# Learning a Binding Site on LppE, One Replacement at a Time

A methionine is the most distinctive residue of this binding site. It sits in a loop of the target, and side chains from both a helix and a strand of the binder converge on its flexible, greasy, sulfur-bearing side chain. Around it lie a phenylalanine, small glycines and threonines, and a few acidic residues. The target is LppE, a mycobacterial lipoprotein, and the binder is a 74-residue miniprotein.

Structures and outcomes alike were computed by a model, not measured.

Target sequence: MRGAALWLPTAMAVVAASACSTPPSALGTRTAEVRIADGSAERFPVICNQYEWQWIIETPESDPGFTAIVNTGETVTAELVHLRGVDGFSGTFGRDVVGEGTARVDNGVFHISGTAFGGTEDDPAAMLDREFRISTDC

Starting binder sequence: SRFKAQVKFMAALKKAKDTANDKGASEKAFRKAVQEAQSAKDEYDKSKSADDPKLYKFTLSFGDVSVTFSFYLN

The predicted pose of the binder on its target:
Amino acid sequence: MRGAALWLPTAMAVVAASACSTPPSALGTRTAEVRIADGSAERFPVICNQYEWQWIIETPESDPGFTAIVNTGETVTAELVHLRGVDGFSGTFGRDVVGEGTARVDNGVFHISGTAFGGTEDDPAAMLDREFRISTDC
Amino acid sequence: SRFKAQVKFMAALKKAKDTANDKGASEKAFRKAVQEAQSAKDEYDKSKSADDPKLYKFTLSFGDVSVTFSFYLN
């Protein structure tokens, strides 16, 4: 009584994974964590360039992102921080000109913190000071 | 450069804000600080590229005098 029909589903799930090469990671770069005031830490890719004792630390994307400049001469000093749309804040620190900032390097990690003057997305009609903290393993 | 121009503009805005809040400041001092901020803004605007940035409007008041700066931070 009744032979079974052999249905061979030829489901060739050919995942041509060998044809799906990911591009080389342009993110062989390091990362930074940035915190504005008591907000959540945000993580960014960064490119760190050194010329003599000056380090320029920048996010590839401008907004959201940041630029920081640190000198590592006789003392480690924060020279400049521009924050652009980080946790809804955009602001500026420039040593001896606007805001406040310090930098240190511990075990190859840059720590840059201070106060920047700028504005927030929530109230762009008001300008204020906000604390920032940046750390990166350049 | 753009970074230096932005630092100068933000510093000038901060000075104008501080002058507006200084009970010992004169209207003349406030107007001078505002003029310096306007000059720094003009220099900053030369270097700025528009890239879907956010518009900021910052209003300062000294007595009956009110000044509004409109600018992008990028």

The methionine is the target's M127. In the starting model, the binder's first helix carried F3, Q6, V7, M10, A11, K14 and K17 to the target. K54, in a loop, paired with the target's E121, and Y56 and F58 followed on the first strand. F71, on the second strand, reached M127, and L73, near the chain's end, met S90. Each design below was compared with the running best, which changed only when a design was predicted to bind better.

## M10R with L73F

What happened to predicted binding with M10R and L73F together was that it went down, by a large margin. M10, mid-helix, had nestled among the target's T92, V98, F117 and M127, while L73 had touched S90. The new model gave no reliable placement for either residue. A charged arginine probably suited M10's largely apolar surroundings poorly, but the pair was not separated. The starting design remained the running best.

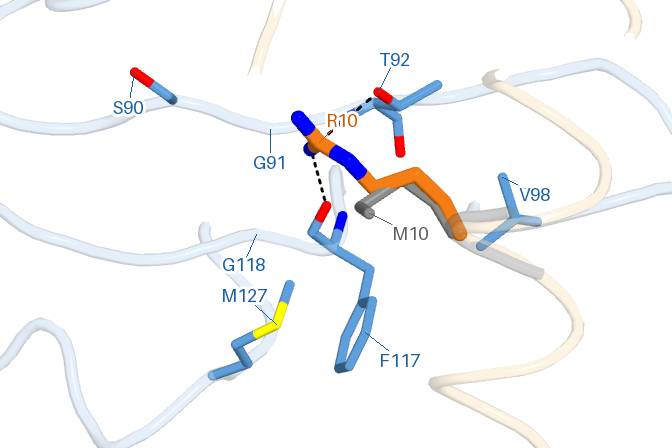
Close-up of M10R, with the old side chain gray, the new one orange and target residues such as T92, V98, F117 and M127 blue. Each close-up shows one of several predicted models, with close polar atoms joined by dashes; the text counts only contacts that most of the models share.

## F58L

The F58L form of the binder was predicted to grip the target less tightly. F58, on the first strand, had lain against the target's A126 and M127; L58 kept only M127. Leucine is smaller than phenylalanine and has no ring, which may be why it covered less of this patch. The replacement was dropped.

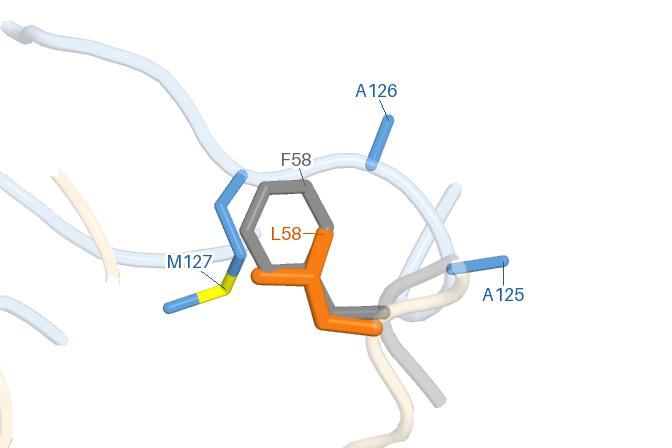
Close-up of F58L, with target residues A125, A126 and M127.

## A11V with K57I

A11V with K57I on the target: probable impairment, and a large one. A11 had fitted against the target's V97 and V98 from the helix, and K57, on the first strand, had only light contact with P124, A125 and A126. Neither new side chain was placed dependably. Valine's extra bulk may have been too much for A11's position, though K57I could have contributed. The running best was unchanged.

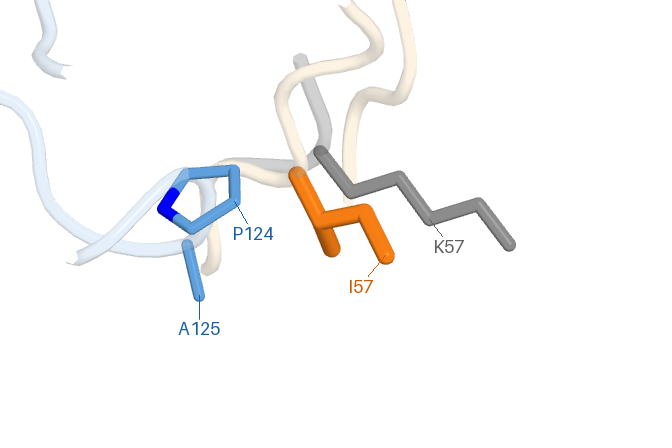
Close-up of K57I, with target residues P124 and A125.

## A11V with Y56M

What happened to predicted binding with A11V and Y56M was that it fell sharply. Y56, on the first strand, had hydrogen-bonded to the target's S90 and rested against G119 and P124. Again the model offered no dependable placement. Methionine lacks tyrosine's ring and hydroxyl, so that hydrogen bond could not be kept, but A11V was present too and the blame cannot be divided. Neither replacement was kept.

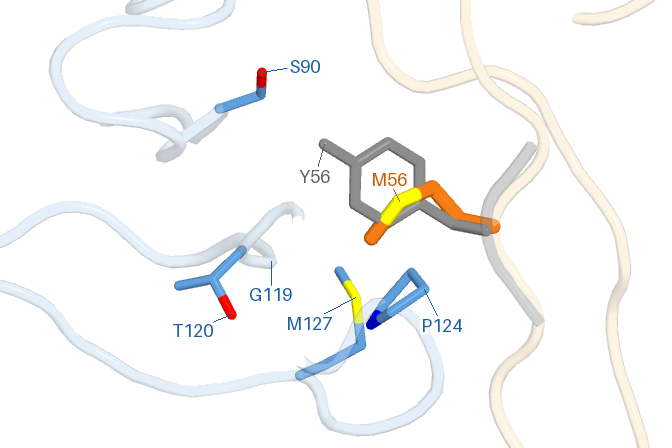
Close-up of Y56M, with target residues S90, G119, T120, P124 and M127.

## M10L with K14N

The form of the binder with M10L and K14N was predicted to grip the target much less tightly. K14, on the helix, had formed a salt bridge with the target's D129 while lying along F117. N14 kept F117 but not the salt bridge, as expected of a neutral side chain. L10 also held only F117, and nearby Q6 and V7 lost contacts with T92. The two replacements' effects cannot be separated, and both were set aside.

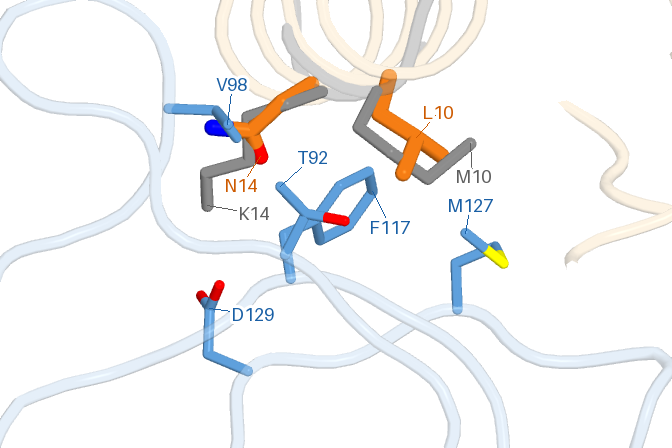
Close-up of M10L and K14N, with target residues T92, V98, F117, M127 and D129.

## L13Q with K57R

L13Q with K57R on the target: probable impairment. L13, on the helix, had been only lightly in contact with F117 and M127, and Q13 was no closer. R57 gained a backbone-to-backbone hydrogen bond with P124, T59 gained one with A125, and F58 reached F117. These contacts do not explain the loss. A polar glutamine near two apolar target residues is one possible cause. The running best stood.

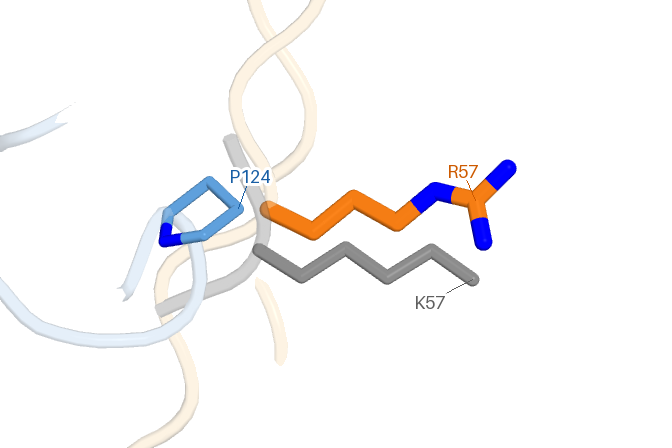
Close-up of K57R, with target residue P124.

## Y56W

What happened to predicted binding with Y56W was that it stayed about level. The hydrogen bond to the target's S90 was gone, but the tryptophan spread over S90, G119, T120, E121 and P124. Elsewhere L13 gained M127 while M10 lost F117. The larger aromatic surface probably made up for the missing bond. With no predicted gain, Y56 stayed.

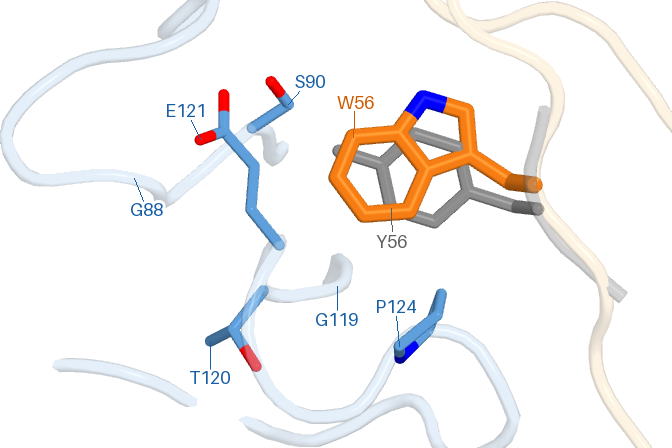
Close-up of Y56W, with target residues G88, S90, G119, T120, E121 and P124.

## D52S

The D52S form of the binder was predicted to grip the target more tightly. Residue 52 sits in the loop before the first strand, and neither the aspartate nor the serine had a lasting contact with the target, so contacts do not explain the gain. One possibility is that removing a negative charge eased repulsion from the target's acidic residues. D52S was carried forward as part of the new running best.

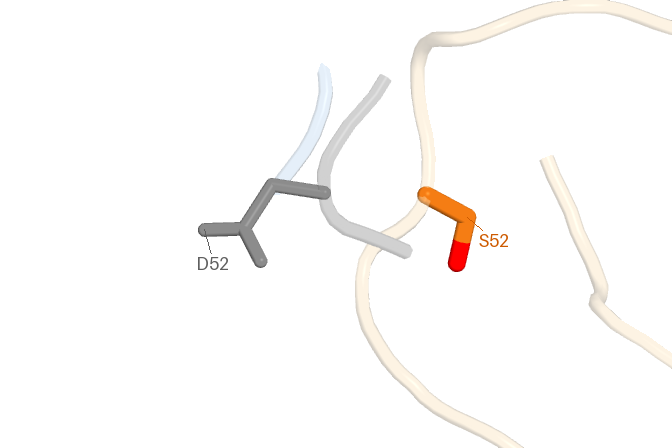
Close-up of D52S, with the old binder laid onto the new pose and no target residue near enough to be drawn.

## Y56L

Y56L on the target, now tried alongside S52: probable impairment. L56 lost the hydrogen bond to S90 and the contact with G119, keeping only a light touch on P124. V7 also let go of T92. K54 gained a salt bridge with the target's D63, which did not rescue the design. Leucine has neither the ring nor the hydroxyl of tyrosine, a likely reason for the loss. Y56 was retained.

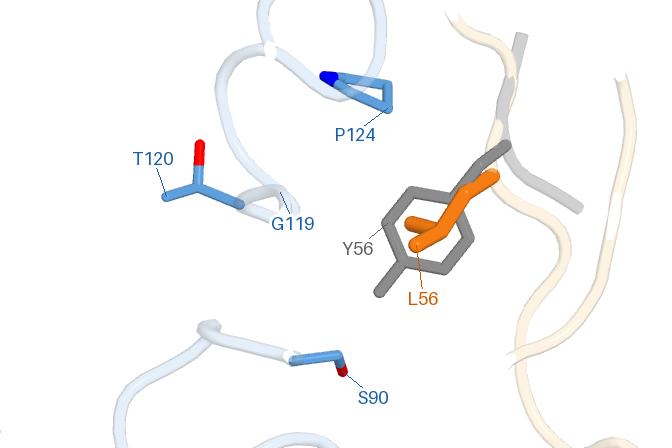
Close-up of Y56L, with target residues S90, G119, T120 and P124.

## F58H

What happened to predicted binding with F58H was that it went down. H58 stayed against the target's M127 and its side chain hydrogen-bonded to that residue's backbone, but A126 was lost. V7, M10 and K17 each gave up a contact as well, while K54 gained a salt bridge with D63. Histidine's smaller, more polar ring was probably a weaker match for this apolar patch. F58 was kept.

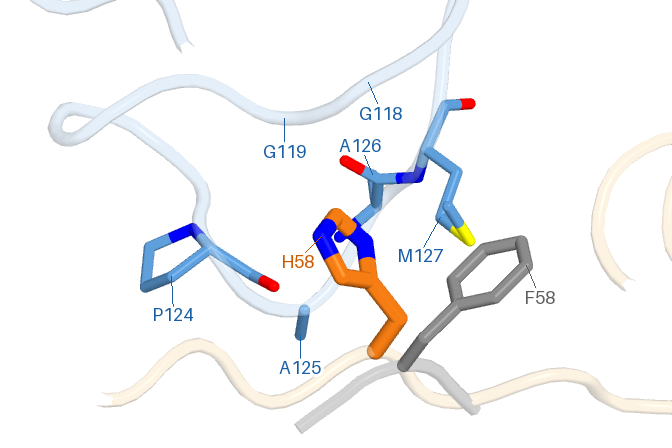
Close-up of F58H, with target residues G118, G119, P124, A125, A126 and M127.

## F58Y

The F58Y form of the binder was predicted to grip the target about as tightly as the running best. Y58 lay against A126 and M127, just as F58 had. Tyrosine keeps the six-membered aromatic ring and adds a hydroxyl, which apparently brought neither a clear benefit nor a clear cost. The replacement was not carried forward.

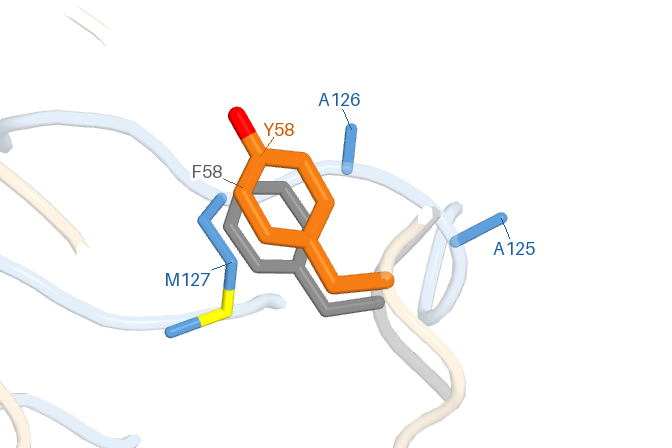
Close-up of F58Y, with target residues A125, A126 and M127.

## M10L with K14Y

M10L with K14Y on the target: probable impairment, again a large one. Y14 still met F117 but, being uncharged, lost the salt bridge with the target's D129. L10 made only light contact with T92, V98, F117 and M127. V7, A11 and K17 each lost a contact too. As in the earlier M10L pair, both positions changed together, so the damage cannot be assigned to one. Neither replacement was adopted.

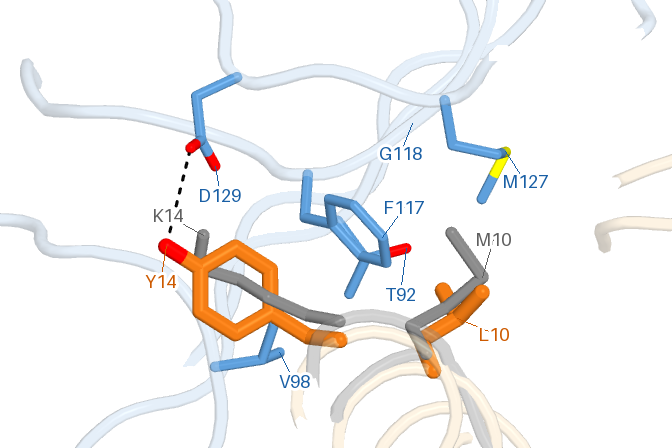
Close-up of M10L and K14Y, with target residues T92, V98, F117, G118, M127 and D129.

## K57L

What happened to predicted binding with K57L was that it stayed about the same. K57 had only brushed the target's P124 and A125, and L57 formed a backbone-to-backbone hydrogen bond with P124. Losing the lysine's charge cost little, probably because that charge had no partner on the target. The running best kept K57.

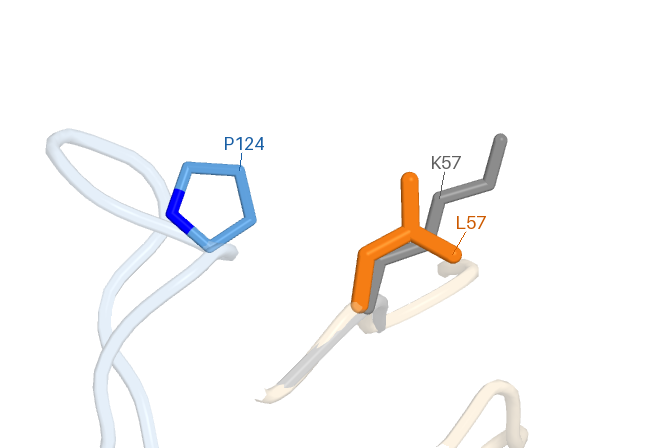
Close-up of K57L, with target residue P124.

## F58I

The F58I form of the binder was predicted to grip the target less tightly. I58 held on to M127 but lost A126, much as F58L had. K54 picked up a salt bridge with D63, without overall benefit. The likely reason is again the missing ring, since isoleucine offers a smaller surface. F58 remained.

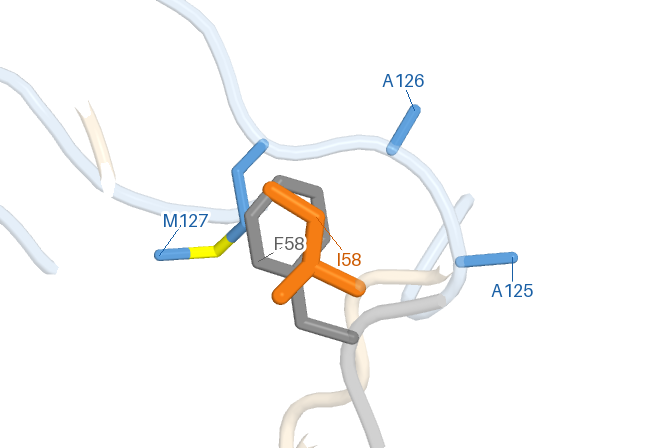
Close-up of F58I, with target residues A125, A126 and M127.

## K54T

K54T on the target: probable improvement. This loop lysine had formed a salt bridge with the target's E121; T54 had only light contact with E121 and P124. In exchange, P53 settled against D63 and K57 gained a backbone-to-backbone hydrogen bond with P124. A shorter, neutral side chain may have let the loop sit better, but the contacts do not settle the matter. K54T joined D52S in the running best.

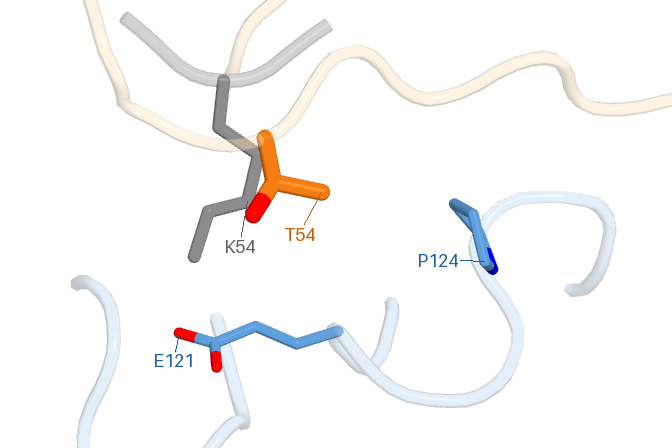
Close-up of K54T, with target residues E121 and P124.

## Y56L, now alongside T54

What happened to predicted binding with Y56L in this newer background was that it went down. L56 kept G119 and P124 but lost T120 and the hydrogen bond to S90, and V7 lost T92. New hydrogen bonds from T54 to D63 and between the backbones of T59 and A125 did not compensate. The smaller, ringless side chain is again the likely cause. Y56 stayed.

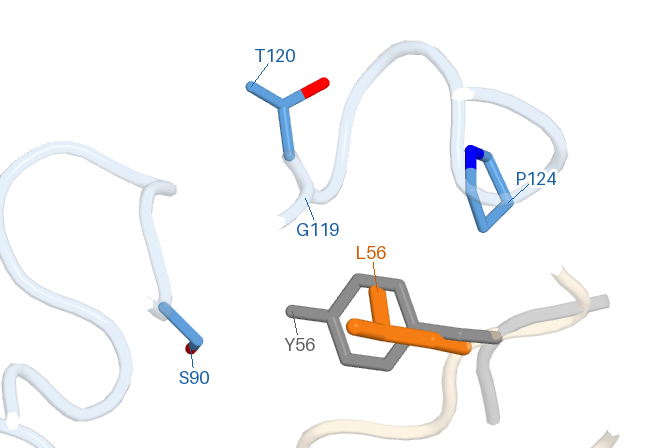
Close-up of Y56L, with target residues S90, G119, T120 and P124.

## F3L with L73F

The form of the binder with F3L and L73F was predicted to grip the target more tightly. At the start of the helix, L3 gave up L80 but kept T67 and H82, and its backbone hydrogen-bonded to H82. F73 covered G91 as well as S90, plausibly because its ring is larger. Y56 also met S90 and T54 met E121, while F71 lost M127. The pair shares the credit, and both replacements entered the running best.

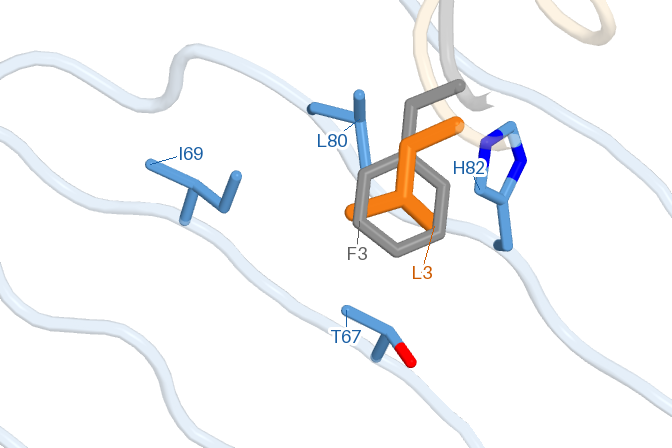
Close-up of F3L, with target residues T67, I69, L80 and H82.

## The final design

The overall best carried F3L, D52S, K54T and L73F, and was predicted to bind far better than the starting design.

Final binder sequence: SRLKAQVKFMAALKKAKDTANDKGASEKAFRKAVQEAQSAKDEYDKSKSADSPTLYKFTLSFGDVSVTFSFYFN

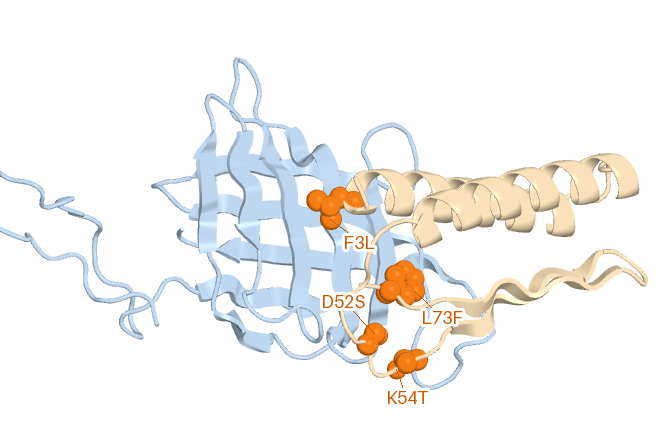
The whole final complex, with the target pale blue, the binder pale orange and the side chains that differ from the start as orange spheres.

## What this target wants from a binder

The predictions favor a large aromatic side chain at 58, against A126 and M127: phenylalanine and tyrosine were level, while leucine, isoleucine and histidine fell behind. Position 56 also favors a broad aromatic. Tryptophan matched tyrosine without the hydrogen bond to S90, whereas leucine lost ground in two backgrounds.

On the helix, the safest reading is to keep M10 against T92 and F117, and K14 paired with D129. Every design that altered them did much worse, but always in combination. A11 is best left small beside V97, with the same caution, since valine was tried only in pairs.

Position 57 tolerates lysine or leucine, and its useful contact is through the backbone. In the loop, small neutral residues at 52 and 54 were favored over a charged aspartate and lysine, even though the lysine had a salt bridge to lose. Leucine at 3 and phenylalanine at 73 were favored together, and their separate shares remain unknown.

The broader lesson is to protect apolar and aromatic coverage around M127 and F117, and not to judge a design by one gained or lost polar contact.